The starting design is a nanobody modelled against the tRNA (guanine-N(7)-)-methyltransferase of Mesoplasma florum, with all three of its binding loops (CDRs) resting on a surface made mostly of helices and loops. Every structure and binding effect described here is computed, not measured.

Target: MRLRNKPWVKEYLEKNDKYLISWDKETKINLSDLFNNKKQPVHLEIGCGKGNFITNHALKESDINFIGMEKEETVVGVALKKTLAEFEQRNKEVTNLKYFNDFAEDLSDIFAPSSIDKIYLNFSDPWPKARHSKKRLTYRTFLDIYANIIKSHGILEFKTDNDGLFAFSLEEIAENKNWELIYQTTDLYSDIEALKNNIPTEYETKFHTAGKNINKLIIKKTF

Starting binder: QVQLQESGGGLVQPGGSLRLSCAASGSILDFNNMGWYRQDPGKGRELVALILFNGIAVYAGSVKGRFTISRDNAKNTVYLEMSSLKPEDTAVYYCNAVLSSNYPLSKEFWGQGTQVTVSS

Here is the predicted structure of the unmutated complex.
């Protein structure tokens, strides 16, 4: 989803560039240089949108370093503004969250092998036509890329309202030797124990309130 | 360290009502969710009600329609309004707060419990 262009965003991001990851488009980023607490796990949200989910994670989990990846500059600006406001309201400094306003079809161009502890995919584009299946973020080529950058026994969590995308994703996972399915549900909000361990997204809340089931799966890297 | 303190338990006749309170020593805005659990002697704790940080509440089937969970962010307090109480609701009720969801582990905090007894 794309926001309307907001002219304040470029200047805002320039003024707040310490919360952004710089990438030269040639070499992999050095994760140990991004955060002062270098020993903390690194979690990545691919397509973080307006930052509600990743901001809540960073607020609640100060012992984890978070990267929010979003290709749309305007969306990153909105997300960062929300992050800074939420942390300021609680008298906290942002030390464990940075935004990455860039994109690569192969995330291995950005991240070193076995460098990411956990990946979140939330409400990604379903690409409903069969001829577009290669664009789905759970398509086999993407699953292989995620397996390369994630650490041994690392976790990927995937949530969607789209039942077709969820079924497709389960099929792709079942054919991938690098991933083991360790949890799935077609109705997250009927699974109270899973909800205890869930941070809702803004989209998730809207769909659930409208009566739509929320699908969730969790996969673990096998090696 | 977050501390949770329950209050409001007691003896009540069947059909009666009670309001449980759980006061947190810090801001409840920091938690992913808070909830109420209950426990009979010799058994595990069972979920009664859960309230997510975005305000969505969910309930165990045995209490749905009779109990209401709510929160007051300004007072850092979560409530359980219990009505139409039955003898099988007799238990120690515990407040729970979950700081984050980091599967497979979550950081949880528990109160000391408050007794609810429903007896004629």
């Amino acid at each position: 989803m794309r926001l309307r262009n907001k002219p304040w965003v470029k200047e805002y991001l320039e003024k707040n560039d310490k919360y952004l990851i710089s990438w030269d488009k040639e070499t992999k980023i050095n994760l140990s240089d991004l955060f002062n607490n270098k020993k903390q796990p690194v979690h990545l949200e691919i397509g973080c949108g307006k930052g509600n989910f990743i901001t809540n994670h960073a607020l609640k989990e100060s012992d984890i370093n978070f990267i929010g990846m979003e290709k749309e500059e305007t969306v990153v600006g909105v997300a960062l503004k929300k992050t800074l406001a939420e942390f300021e309201q609680r008298n906290k400094e942002v030390t464990n969250l940075k935004y990455f306003n860039d994109f690569a079809e192969d995330l291995s161009d950005i991240f070193a092998p076995s460098s990411i502890d956990k990946i979140y995919l939330n409400f990604s584009d379903p690409w409903p036509k069969a001829r577009h299946s290669k664009k789905r973020l759970t398509y086999r080529t993407f699953l292989d890329i995620y397996a390369n950058i994630i650490k041994s026994h690392g976790i990927l969590e995937f949530k969607t309202d789209n039942d077709g995308l969820f079924a497709f994703s389960l099929e792709e996972i079942a054919e991938n030797k690098n991933w083991e399915l360790i949890y799935q549900t077609t109705d997250l909000y009927s699974d109270i124990e899973a909800l205890k361990n869930n941070i809702p997204t803004e989209y998730e809340t809207k769909f659930h309130t409208a009566g739509k089931n929320i699908n969730k799966l969790i996969i673990k890297k096998t090696f | 360290q977050v501390q949770l303190q329950e209050s409001g338990g007691g003896l009540v006749q069947p059909g009666g009502s009670l309001r449980l309170s759980c006061a947190a020593s810090g801001s409840i805005l920091d938690f992913n969710n808070m909830g109420w659990y209950r426990q009979d002697p010799g058994k595990g704790r069972e979920l009664v009600a859960l309230i997510l940080f975005n305000g969505i509440a969910v309930y165990a089937g045995s209490v749905k329609g009779r109990f209401t969970i709510s929160r007051d962010n300004a007072k850092n307090t979560v409530y359980l309004e219990m009505s139409s109480l039955k003898p099988e609701d007799t238990a120690v009720y515990y407040c729970n707060a979950v700081l984050s969801s980091n599967y497979p582990l979550s950081k949880e905090f528990w109160g000391q419990g408050t007794q609810v007894t429903v007896s004629s």

Numbering runs sequentially along each chain rather than following an antibody scheme, and residues belong to the binder unless marked as the target's.

In CDR1, N32 and N33 hydrogen-bond to the backbone of target N198 and K196, respectively. CDR2 lays L50, L52, I56 and V58 across target Y189, I192 and L195, while F53 lies against target N56, K60, I199 and P200. In CDR3, Y103 meets target I182 and I218, and E108 forms a salt bridge with target K196. Each mutant is compared with the baseline, the best design so far.

## Mutant 1: positions 53 and 102

What does F53V + N102Y do?

Result: It is predicted to be very harmful, and no reliable pose emerges. Valine may be too short to fill the site of the F53 ring, while tyrosine adds bulk where N102 meets target I64.

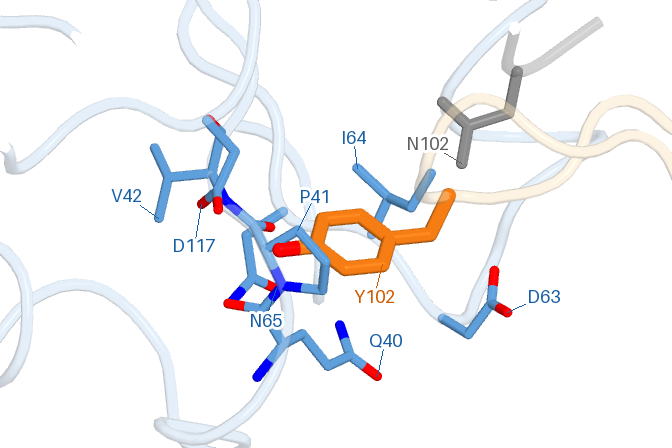
N102Y, overlaid on the earlier pose near target D63 and I64, with the old side chain gray, the new one orange and target residues blue. Each close-up shows one of several predicted models, with close polar atoms joined by dashes; the discussion ignores those that don't recur across predictions.

## Mutant 2: positions 33 and 54

How does N33G + N54R fare?

Result: It underperforms badly in silico. The model cannot place it with confidence. The original asparagines hydrogen-bond to target K196 and T205; glycine has no side chain to offer, and arginine may be too long for the job.

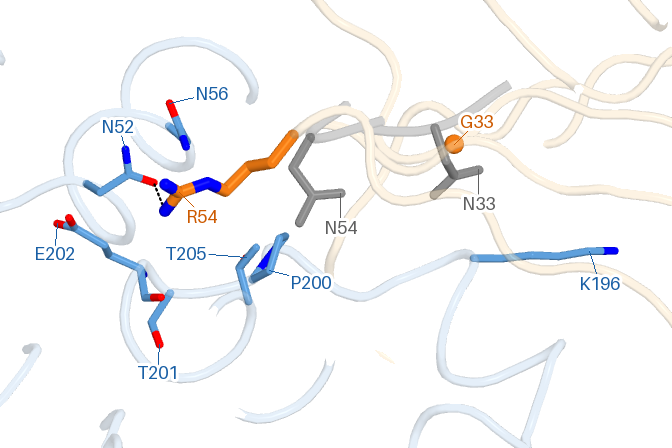
N33G and N54R near target K196 and T205.

## Mutant 3: positions 52 and 103

What comes of L52N + Y103F?

Result: This pair comes out far behind in the prediction, without a dependable pose. Asparagine puts a polar group where leucine touches target Y189, and phenylalanine removes the hydroxyl of Y103. Either could be responsible.

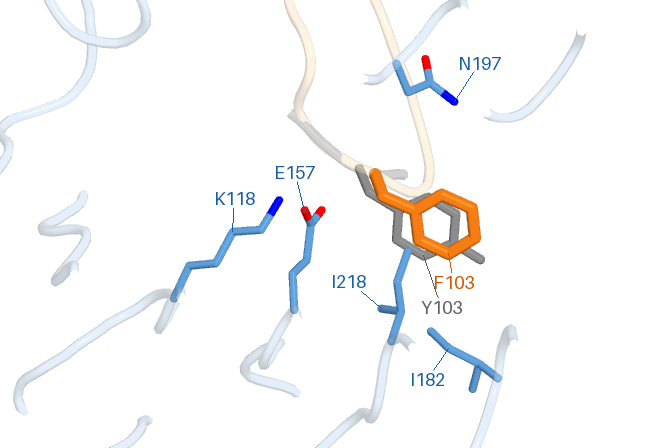
Y103F near target K118, E157, I182 and I218.

## Mutant 4: positions 32 and 101

Where does N32D + S101G land?

Result: It is much less likely to bind, by the model, and its placement is uncertain. Unlike asparagine, aspartate cannot donate a side-chain hydrogen bond, which may matter beside the backbone of target N198. Glycine could also loosen CDR3.

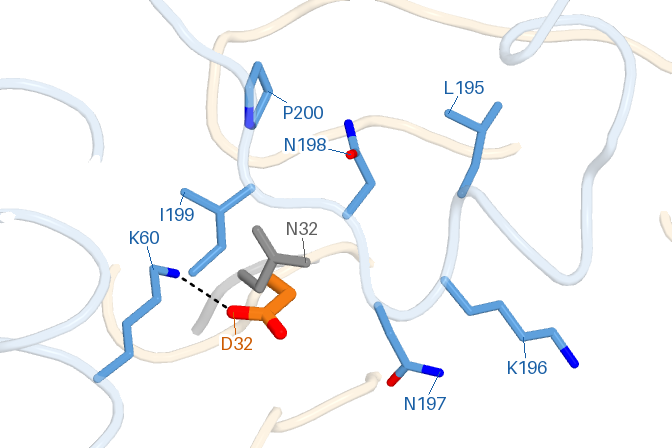
N32D near target K196, N198 and I199.

## Mutant 5: positions 30 and 102

What happens with two hydrophobic substitutions, D30I + N102L?

Result: They are predicted to be strongly deleterious, leaving no trustworthy pose. Isoleucine cannot keep the salt bridge from D30 to target K92, and leucine may be a poor match for the charged target residues around position 102.

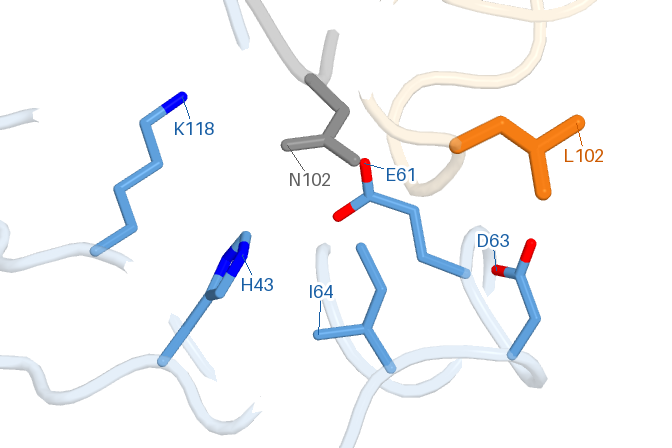
N102L, overlaid on the earlier pose near target E61, I64 and K118.

## Mutant 6: positions 99 and 102

How does L99F + N102D compare?

Result: It falls far behind in the prediction. With no clear pose, the cause is conjecture: a ring may not fit where L99 touches target K60, or aspartate may be repelled by target E61.

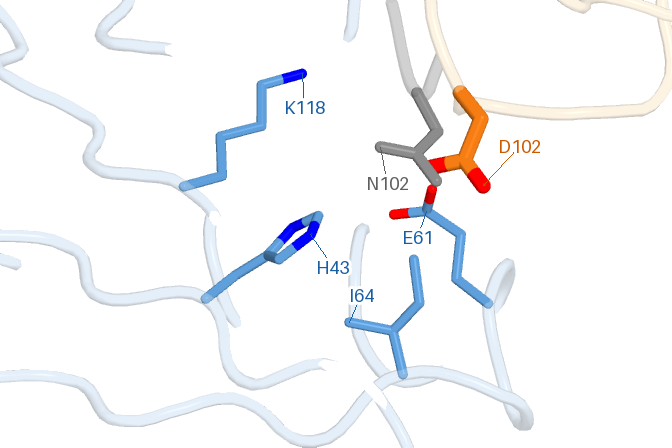
N102D near target E61, I64 and K118.

## Mutant 7: positions 106 and 108

What is the effect of S106Y + E108P?

Result: Binding is far less likely, by the model, which settles on no pose. S106 hydrogen-bonds to target N197, a role the much larger tyrosine may not fill. Proline removes the charge that pairs with target K196 and constrains the backbone.

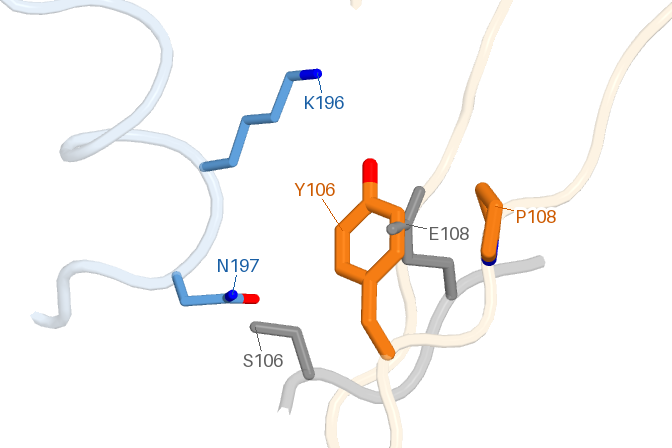
S106Y and E108P near target K196 and N197.

## Mutant 8: positions 52 and 102

What does L52M + N102T bring?

Result: It outperforms the starting design in silico and becomes the baseline. Where leucine touches target Y189, the longer, flexible methionine reaches target N198 and P200, perhaps filling that space better. Position 102 trades contact with target I64 for a hydrogen bond from its backbone to target E61. Neither substitution can be credited alone.

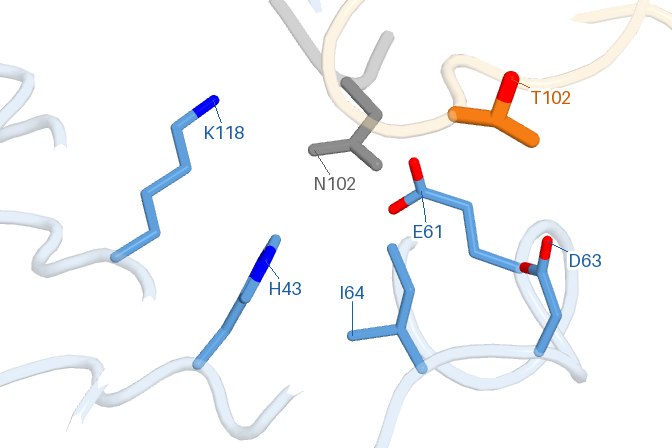
N102T near target E61, I64 and K118.

## Mutant 9: positions 53 and 106

How does the new baseline respond to F53L + S106N?

Result: The pair is predicted to be very harmful. N106 preserves the hydrogen bond to target N197, but L53 only grazes target N56 and K60 and loses target I199 and P200. The missing ring seems the likelier cause.

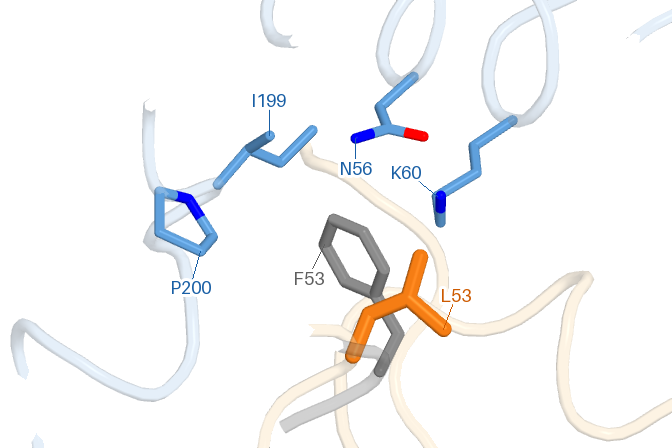
F53L near target N56, K60, I199 and P200.

## Mutant 10: positions 32 and 58

What follows from enlarging two side chains, N32W + V58L?

Result: The mutant underperforms severely in silico and has no reliable pose. In the baseline, N32 hydrogen-bonds to the backbone of target K196 and N198, while V58 touches target L195. Extra bulk could disrupt either site.

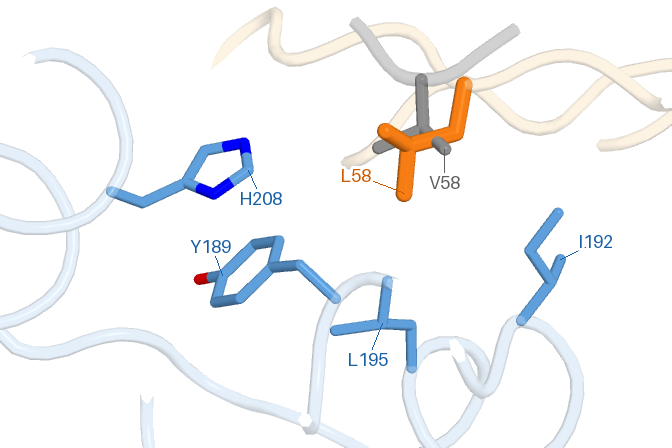
V58L near target I192 and L195.

## Mutant 11: positions 31 and 32

What about the neighboring substitutions F31Y + N32S?

Result: They come out behind in the prediction. F31 hardly reaches the target, whereas Y31 lies against target L59, K60 and R90. However, the shorter S32 loses both of the asparagine's hydrogen bonds to the target backbone, which may outweigh that gain.

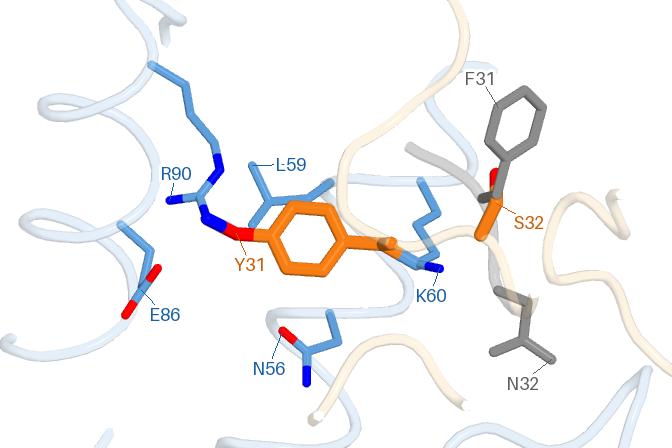
F31Y and N32S near target L59, K60 and R90, with the old binder overlaid on the new pose.

## Mutant 12: positions 52 and 102

How does M52L + T102V turn out?

Result: It is predicted to be strongly deleterious, with no convincing pose. Restoring L52 leaves valine at 102 as the only difference from the starting design, which does find a pose. Valine resembles threonine in shape but lacks its hydroxyl, suggesting that polarity matters here.

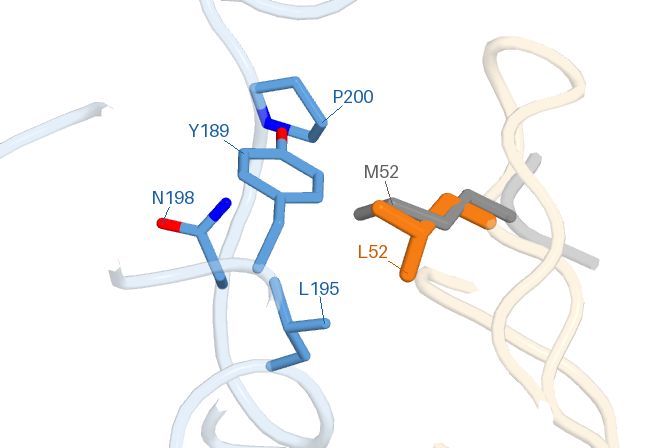
M52L near target Y189, N198 and P200.

## Mutant 13: positions 32 and 100

What does N32W + S100R change?

Result: The mutant is much less likely to bind, by the model. W32 loses the hydrogen bonds to target K196 and N198, and R100 merely brushes target K60, where serine rests against it. The binder shifts, perhaps to accommodate the bulk, and T102 loses its bond to target E61.

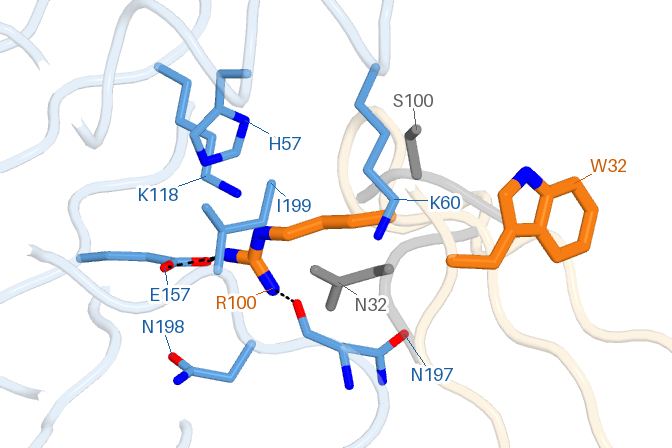
N32W and S100R near target K60, N197 and N198, with the old binder overlaid on the new pose.

## Mutant 14: positions 101 and 103

Where does S101G + Y103W land?

Result: It is predicted to be beneficial, and both substitutions join the baseline. Y103 by now touches target H43 and I155; tryptophan instead spans target I155, I182 and I218, a hydrophobic patch that plausibly suits its broader ring. G101 gives up contact with target I199 but may help the loop adjust. Its presence here hints that N32D is the greater problem in mutant 4.

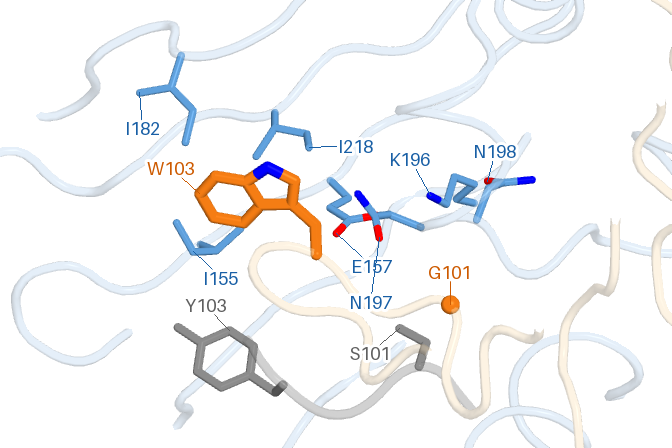
S101G and Y103W near target I155, I182, N197 and I218, with the old binder overlaid on the new pose.

## Mutant 15: positions 33 and 50

How does N33P + L50F fare?

Result: It underperforms by a wide margin in silico. Proline, which cannot donate hydrogen bonds, loses the link to the backbone of target K196. Position 50 moves its contact from target L195 to K196, and N32 loses its bond to target N198, suggesting a wider disturbance.

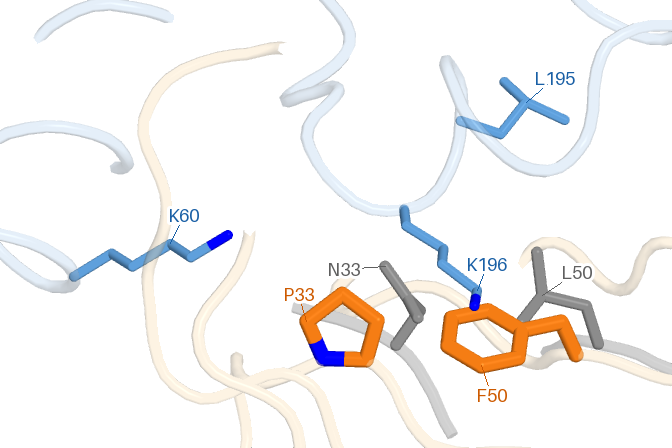
N33P and L50F near target L195 and K196.

## Mutant 16: positions 53 and 58

What comes of F53W + V58N?

Result: The pair is predicted to be harmful. Tryptophan keeps target N56 and P200 but loses target K60 and I199, so the larger ring seems to fit less well. N58 touches target I192 as well as L195, though a polar amide probably suits these hydrophobic partners poorly.

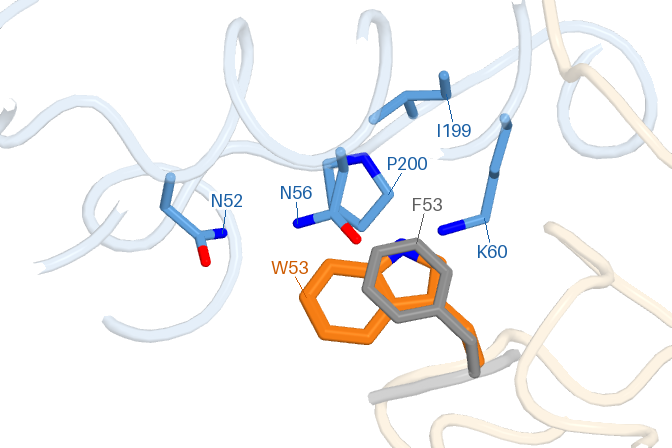
F53W near target N56, K60, I199 and P200.

## Mutant 17: positions 31 and 106

What is the effect of F31L + S106D?

Result: It comes out ahead in the prediction and is carried forward. Where F31 only skims target K60, L31 settles against target N56, L59 and K60, with a backbone hydrogen bond to that lysine. D30 gains a salt bridge to target R90, and N32 swaps its bond to target N198 for one to K60. This closer fit of CDR1 may offset D106 losing the bond to target N197.

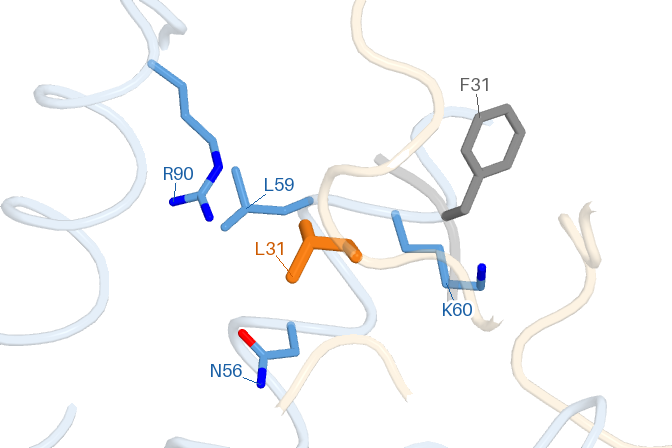
F31L near target N56, L59, K60 and R90, with the old binder overlaid on the new pose.

## What this target wants

The best design is mutant 17, which carries F31L + L52M + S101G + N102T + Y103W + S106D. It far outperforms the starting design in silico, with a confidently predicted interface.

Final binder: QVQLQESGGGLVQPGGSLRLSCAASGSILDLNNMGWYRQDPGKGRELVALIMFNGIAVYAGSVKGRFTISRDNAKNTVYLEMSSLKPEDTAVYYCNAVLSGTWPLDKEFWGQGTQVTVSS

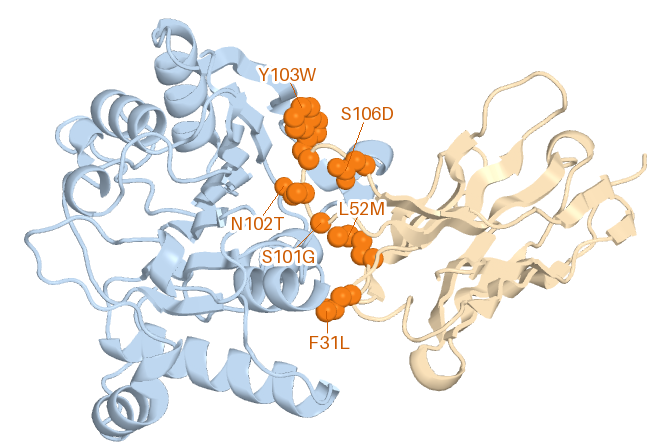
The final complex, with the target pale blue, the binder pale orange and side chains that differ from the start as orange spheres.

The predictions favor a binder that surrounds target L195 to P200. N33 hydrogen-bonds to the backbone there, E108 pairs with target K196, and hydrophobic L47, L50, M52 and V58 cover this stretch and the adjoining helix. They also favor asparagine at 32, phenylalanine at 53, leucine at 31 against target L59 and K60, and tryptophan at 103 on the target's isoleucine patch. Position 102 appears to want a small, neutral, polar residue: the final threonine hydrogen-bonds to target K118, Y120 and E157. The serines at 101 and 106 look replaceable.

Because substitutions come in pairs, these preferences remain inferences. With that caution, the predictions argue against replacing N32 or N33, shrinking or enlarging F53, putting polar residues at 52 or 58, and making 102 hydrophobic, bulky or acidic.